The target is an immunity protein 63 domain-containing protein from Tardiphaga.

Target sequence: MTPLEQVDHRIRVLAARIHAPEELLPGYRHVDSGRALIEHDGHFHYMFVERGERYDMRTTDDLDELMYWTFETITSAMAGTYELMHRNSNAGDIRRLRFAHQLALLGRLDPAWADRCRAGLDDILSRHPYVDGR

Starting nanobody, numbered sequentially along the chain: AVQLQASGGGFVQPGGSLRLSCAASGFIFSRYKMGWFRQAPGKEREFVSAILFGGRLTYYADSVKGRFTISRDNSKNTVYLQMNSLRAEDTATYYCAATGAFPPPDPPNFYWGQGTQVTVSS

Co-folded model of the target and the binder:
Amino acid sequence: MTPLEQVDHRIRVLAARIHAPEELLPGYRHVDSGRALIEHDGHFHYMFVERGERYDMRTTDDLDELMYWTFETITSAMAGTYELMHRNSNAGDIRRLRFAHQLALLGRLDPAWADRCRAGLDDILSRHPYVDGR
Amino acid sequence: AVQLQASGGGFVQPGGSLRLSCAASGFIFSRYKMGWFRQAPGKEREFVSAILFGGRLTYYADSVKGRFTISRDNSKNTVYLQMNSLRAEDTATYYCAATGAFPPPDPPNFYWGQGTQVTVSS
Repeated sequence: MTPLEQVDHRIRVLAARIHAPEELLPGYRHVDSGRALIEHDGHFHYMFVERGERYDMRTTDDLDELMYWTFETITSAMAGTYELMHRNSNAGDIRRLRFAHQLALLGRLDPAWADRCRAGLDDILSRHPYVDGR
Repeated sequence: AVQLQASGGGFVQPGGSLRLSCAASGFIFSRYKMGWFRQAPGKEREFVSAILFGGRLTYYADSVKGRFTISRDNSKNTVYLQMNSLRAEDTATYYCAATGAFPPPDPPNFYWGQGTQVTVSS
């Protein structure tokens, strides 16, 4: 198998564990908005594409790092949809629901990934604390 | 400034159809999830349907599955809700929403449109 075929296989195994929709998985030649693009030229490149422009490119040789980037993105999208489907005008800060759901999904894949994601969310919250009662 | 303009509401008999539209401006439409919510008098606002960025992934509340279809046209910055087989319990003000930008902004944002009234009555 090529490196990208091995990456795709591992992504699909992990995606099945959290029932991630195929539409959220990365592409390897072109992608719709909301999906990552993964390329390999001796190194793995992980990026997003909007209107033909590549942005937020990250590079790694570490498959675990690539998997974390991939599933942090997938679970963020799944959690955002979960938040939208369960939004209630009387709820507290809706980010509570979104963040909790993302962490639960990541924790089903790898507890260390959930811990890493939590640290990032805590940093966001230190700058933008929850606002309840709105 | 972000604007979401919902339209297409009206009066219709049970079993009838309506098509709602929501025109968006003030943000990069293709980067946002779009959704429809509804609120009947005296009730909590409830989720109706959502559609992700490219339009391939859609979600529906159980009460509307098989009757309502959400779609989007990114070239026109517009999201639609086709409502078929309408019932009295579908009577509500319908709101469109934009959220969950990709990549996610910090802080996250959520925008509501002005509502459009849908009334289903004999």

All structures and effects on binding here are computed predictions, presumably reasonable guesses but not measurements.

## Trial 1

What does S30Q/F53S/Y59Q/F102Y do to the starting nanobody?

It is predicted to bind far worse, and the start remains the current lead. Originally, S30 hydrogen-bonds to target E50, while the three rings rest on target residues including G34, M85 and F48. Losing two CDR2 rings may cost packing, but the variant cannot be placed reliably.

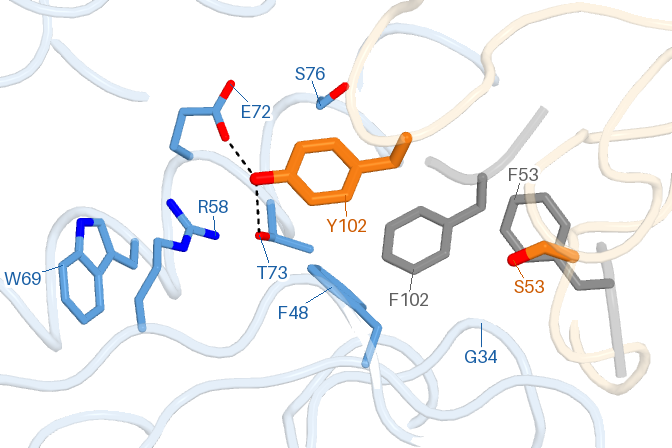
F102Y and F53S near target G34, F48 and T73, with old side chains gray, new ones orange and target residues blue. These views use one predicted model apiece and draw its polar contacts as dashes; some don't hold up in repeat predictions, and the text doesn't count them.

## Trial 2

How does F102Y/F110V fare in CDR3?

The pair is predicted to be deleterious. In the current lead, F102 meets target G34, F48 and T73, and F110 meets target L84 and R87. The added hydroxyl or smaller valine could disturb this packing, though no dependable pose emerges.

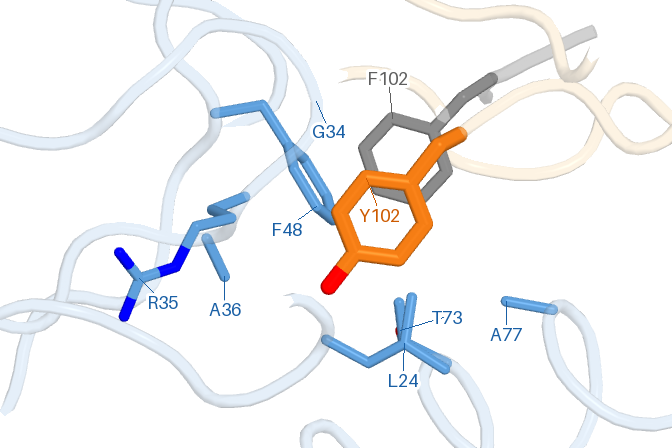
F102Y beside target G34, F48 and T73.

## Trial 3

What about M34G/R56Y/F102Y/P107N, across all three loops?

This is a poorer predicted binder, again with an uncertain pose. It gives up R56's salt bridge to target D32 and the proline resting on target H128. F102Y recurs in all three trials so far, but never alone.

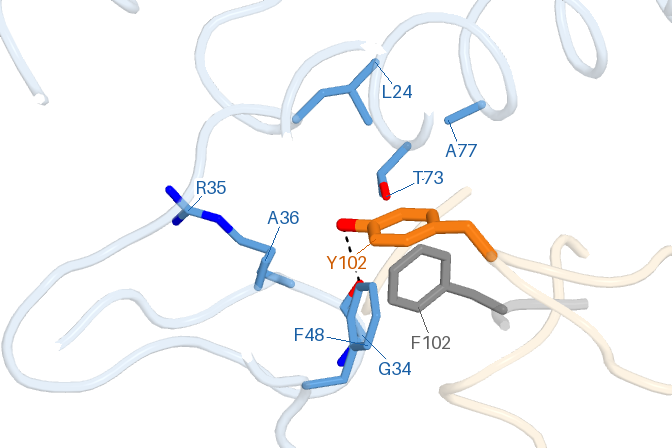
F102Y among target G34, F48 and A77.

## Trial 4

What follows from K33T/T99G?

The variant is predicted to bind better and becomes the current lead. In CDR1, T33 keeps lysine's hydrogen bond to target T81, loses one to target A77 and adds packing against target L84. In CDR3, G99 only grazes that leucine, where threonine packed. Shorter side chains may fit this helix more comfortably.

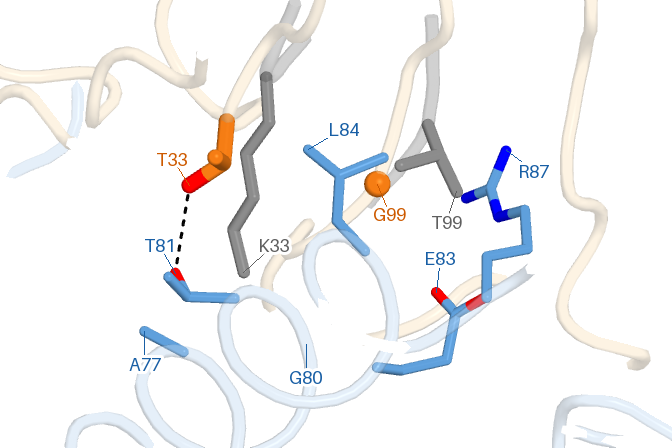
K33T and T99G facing target T81 and L84.

## Trial 5

Does S30D/R56N make a difference?

It is predicted to be neutral and is not kept. In CDR1, D30 gains a salt bridge to target R51 but trades a hydrogen bond with target E50 for charge repulsion, effects that may cancel. In CDR2, N56 loses most of arginine's contact with target E23.

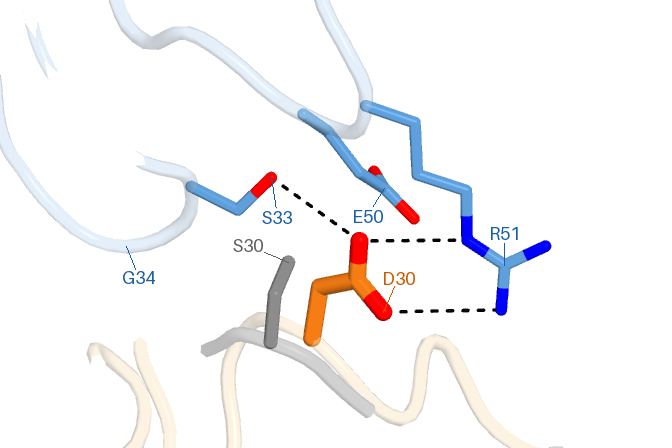
S30D near target E50 and R51.

## Trial 6

How does T33D/F53P compare?

It is a better predicted binder and takes over as the current lead. D33 hydrogen-bonds to both the backbone and side chain of target T81, giving up packing with target L84. P53 sheds phenylalanine's contacts with target L24, G34 and A77. The extra bond or a stiffer CDR2 may outweigh those losses.

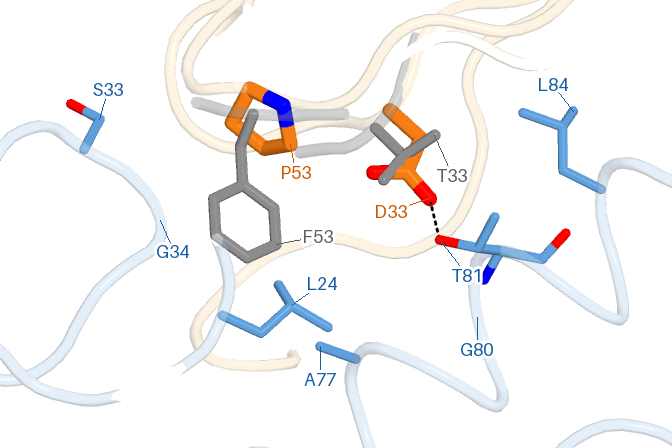
T33D and F53P with target L24, G34 and T81.

## Trial 7

What happens with D33N/P53G/G99K/P103Y?

Predicted binding is far worse. The nanobody shifts, and N33 loses both hydrogen bonds to target T81. K99 forms a salt bridge with target E83 but presses against positively charged target R98, which may make lysine a poor fit.

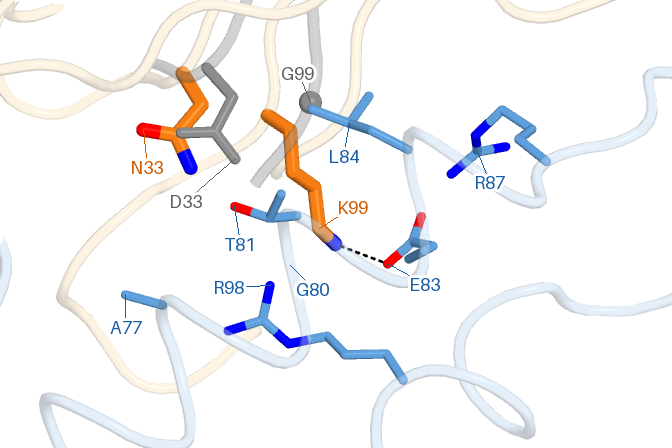
G99K and D33N near target T81, E83 and R98.

## Trial 8

Where does S30R/L52V/R56Y/Y59Q stand?

It is predicted to bind worse than the current lead. R30 loses the hydrogen bond to target E50 and approaches the like charge of target R51. In CDR2, V52 and Q59 withdraw from target T81, and Y56 forfeits the salt bridge to target D32. Any of these could contribute.

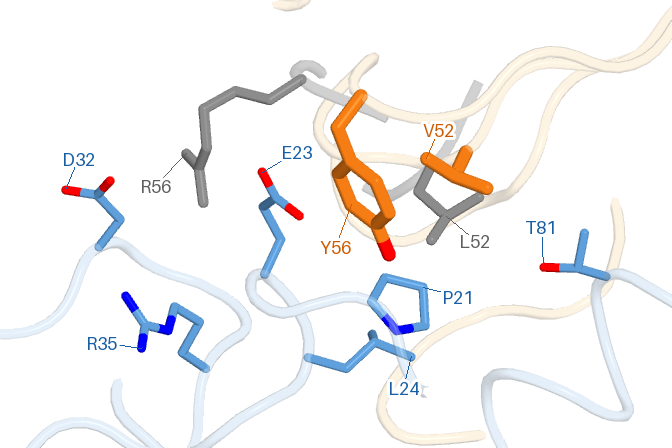
R56Y and L52V with target E23, D32 and T81.

## Trial 9

What is the effect of A50M/F110Q?

These replacements are predicted to be deleterious. In CDR2, M50 reaches target T81, L84 and M85, but the pose moves and binder L52 and Y59 lose their packing with target T81, suggesting crowding. Q110 retains target I94 but lets go of target R87.

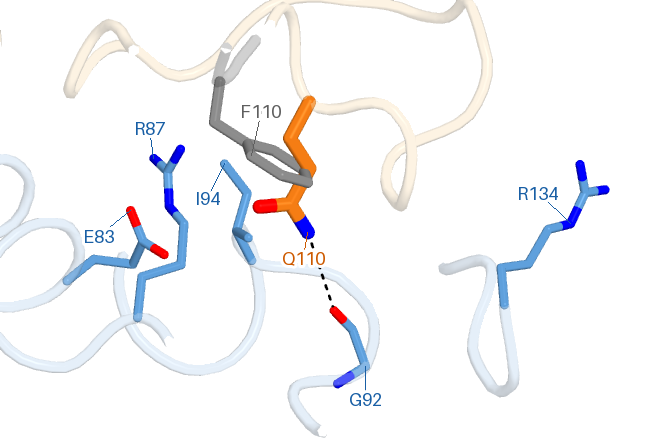
F110Q near target R87 and I94.

## Trial 10

How does CDR2 respond to L52Q/L57N?

The result is a poorer predicted binder. Q52 exchanges packing against target L24 and T81 for a hydrogen bond to that threonine, while N57 still meets target P21 and E23. This partly nonpolar patch probably suits leucines better than amides, which are costly to remove from water.

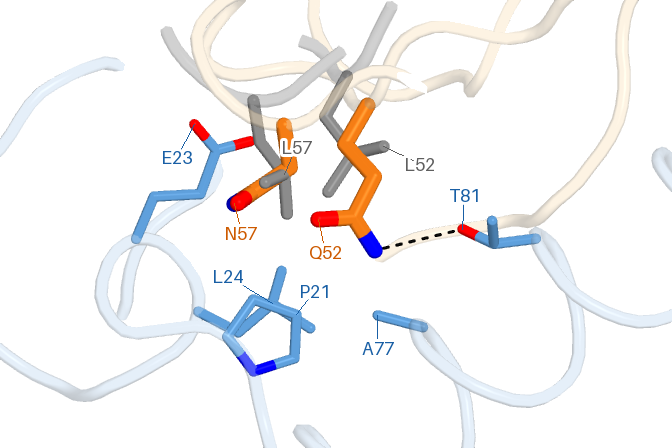
L52Q and L57N beside target P21, L24 and T81.

## Trial 11

What comes of moving a CDR3 proline with A101P/P104S?

The variant is predicted to bind far worse. Both old residues only brush target R98, and neither new one holds a contact, so direct interactions explain little. Binder F102 loses target F48 and T73, suggesting a change in loop shape.

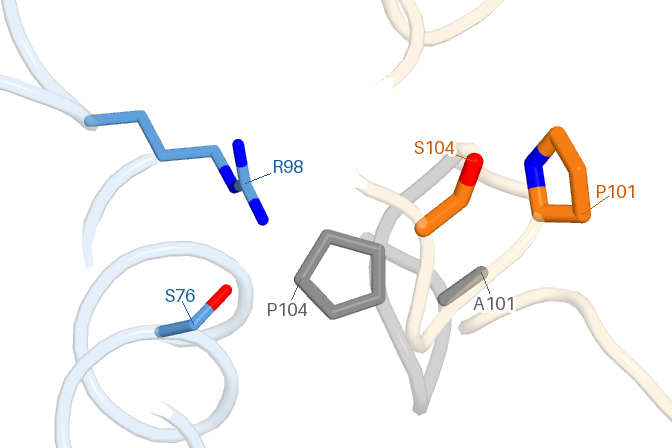
P104S and A101P with target S76 and R98.

## Trial 12

How does R56Y/P104I turn out?

It is predicted to be deleterious. Y56 makes a hydrogen bond to target D32 in place of a salt bridge, and I104 finds no lasting partner. Binder D106 also loses its salt bridge to target R127. New backbone bonds to target E23 apparently do not compensate.

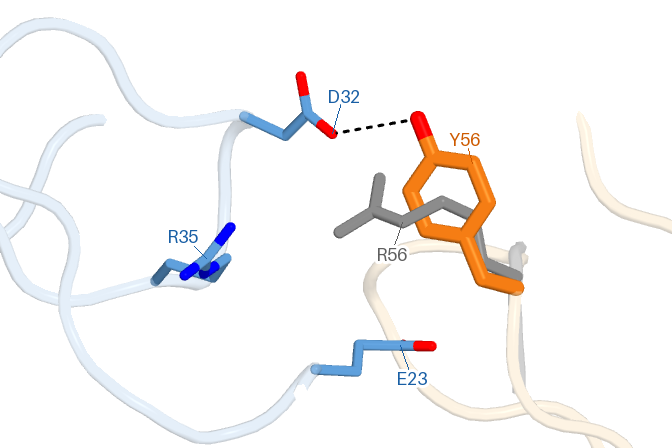
R56Y near target E23, D32 and R35.

## Trial 13

What does G35P/A97L do at the edges of CDR1 and CDR3?

It yields a poorer predicted binder. P35 gains packing against target L84, while L97 only skims target R87. Binder D33 loses a hydrogen bond to target T81 and binder L52 loses packing, perhaps because the replacements distort the loops' footing.

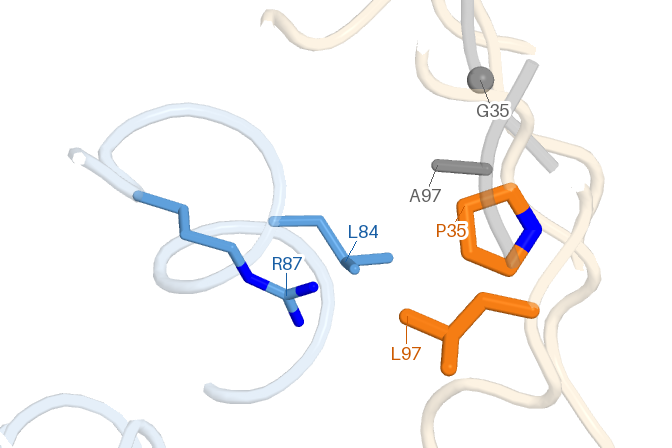
G35P and A97L facing target L84 and R87.

## Trial 14

And S30P/A50L/F102N/D106R?

This combination is predicted to bind worse. P30 drops the hydrogen bond to target E50, and N102 trades packing with target F48 and T73 for a bond to the backbone of target G34. L50 adds helix contacts and R106 pairs with target E72 where aspartate paired with target R127, seemingly too little in return.

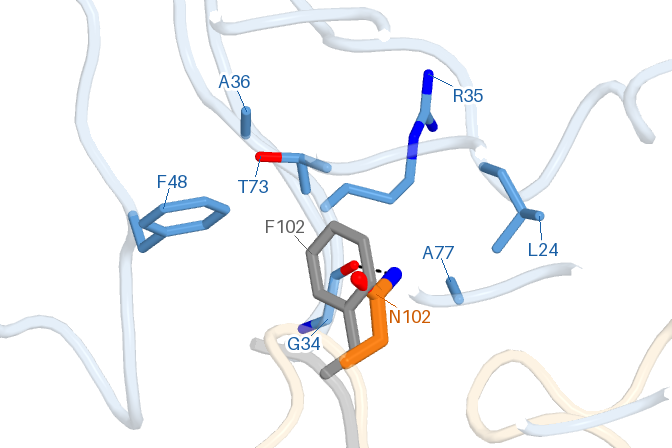
F102N among target G34, F48 and T73.

## Trial 15

What if G99Y/P108F adds two aromatic rings to CDR3?

The pair is predicted to be strongly deleterious. Y99 reaches target G80, I94 and R98, and position 108 switches from target R95 to R134. The pose shifts, breaking a hydrogen bond to target T81 and the salt bridge to target R127. As with lysine, bulk at 99 may displace the nanobody.

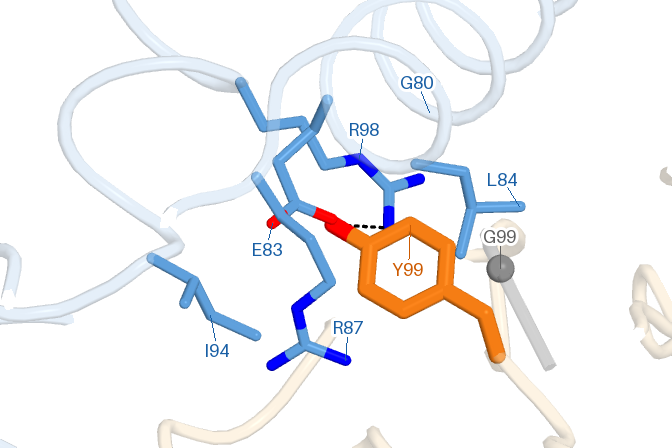
G99Y near target G80, I94 and R98.

## Trial 16

How does D33T/G100Y/P108Q/F110E fare?

It is predicted to bind far better and becomes the current lead. T33 hydrogen-bonds to target T81 and regains packing with target L84. Y100 makes only glancing contact, while Q108 and E110 abandon target R95, R87 and I94. The nanobody repositions, bringing its I28 onto target Y55 and its S30 to target S33 and G34. This new seating may explain the gain, but no single replacement can be credited.

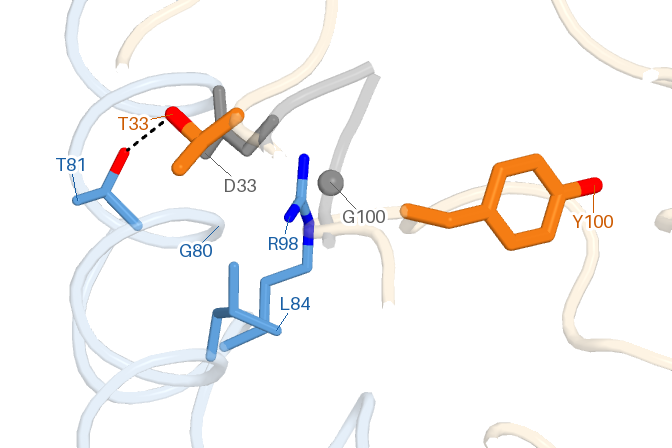
D33T and G100Y with target T81, L84 and R98.

## Trial 17

What does G54H/P107S bring?

It is a far poorer predicted binder and is not kept. In CDR2, H54 leans on target E23, where glycine made a backbone hydrogen bond. In CDR3, S107 picks up target H128. The pose moves and the new contacts of binder I28 and S30 vanish, possibly because the loops rely on glycine's flexibility or proline's stiffness.

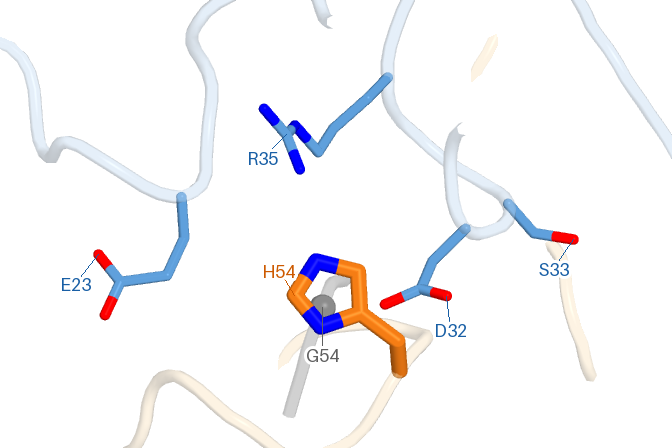
G54H beside target E23 and D32.

## What the target asks of a binder

The best predicted binder comes from trial 16. It differs from the start by K33T/F53P/T99G/G100Y/P108Q/F110E and is expected to bind far better.

Final sequence: AVQLQASGGGFVQPGGSLRLSCAASGFIFSRYTMGWFRQAPGKEREFVSAILPGGRLTYYADSVKGRFTISRDNSKNTVYLQMNSLRAEDTATYYCAAGYAFPPPDPQNEYWGQGTQVTVSS

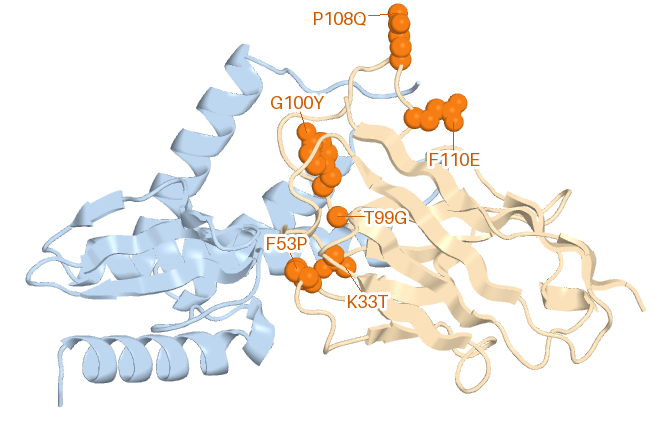
The final complex, with the target pale blue, the binder pale orange and side chains that differ from the start as orange spheres.

In CDR1, the predictions favor a short hydrogen-bonding side chain at 33, with threonine serving both target T81 and L84. They also favor a small polar S30 by target E50 and G34, and a nonpolar I28 against target Y55. In CDR2, L52 and L57 cover the patch around target P21, while the backbone from 54 to 57 bonds to target E23. Framework rings F37, F47 and W112, along with CDR2's Y59, rest on target L84, M85 and R87. In CDR3, glycine is favored at 99, where its backbone bonds to target R98, and P103 and P104 meet target H128 and R95.

The predictions disfavor sets of replacements with bulk at binder positions 50 or 99, amides at 52 and 57, or the loss of G54, F102 or P104. Because every trial combines replacements, each of these preferences remains an inference.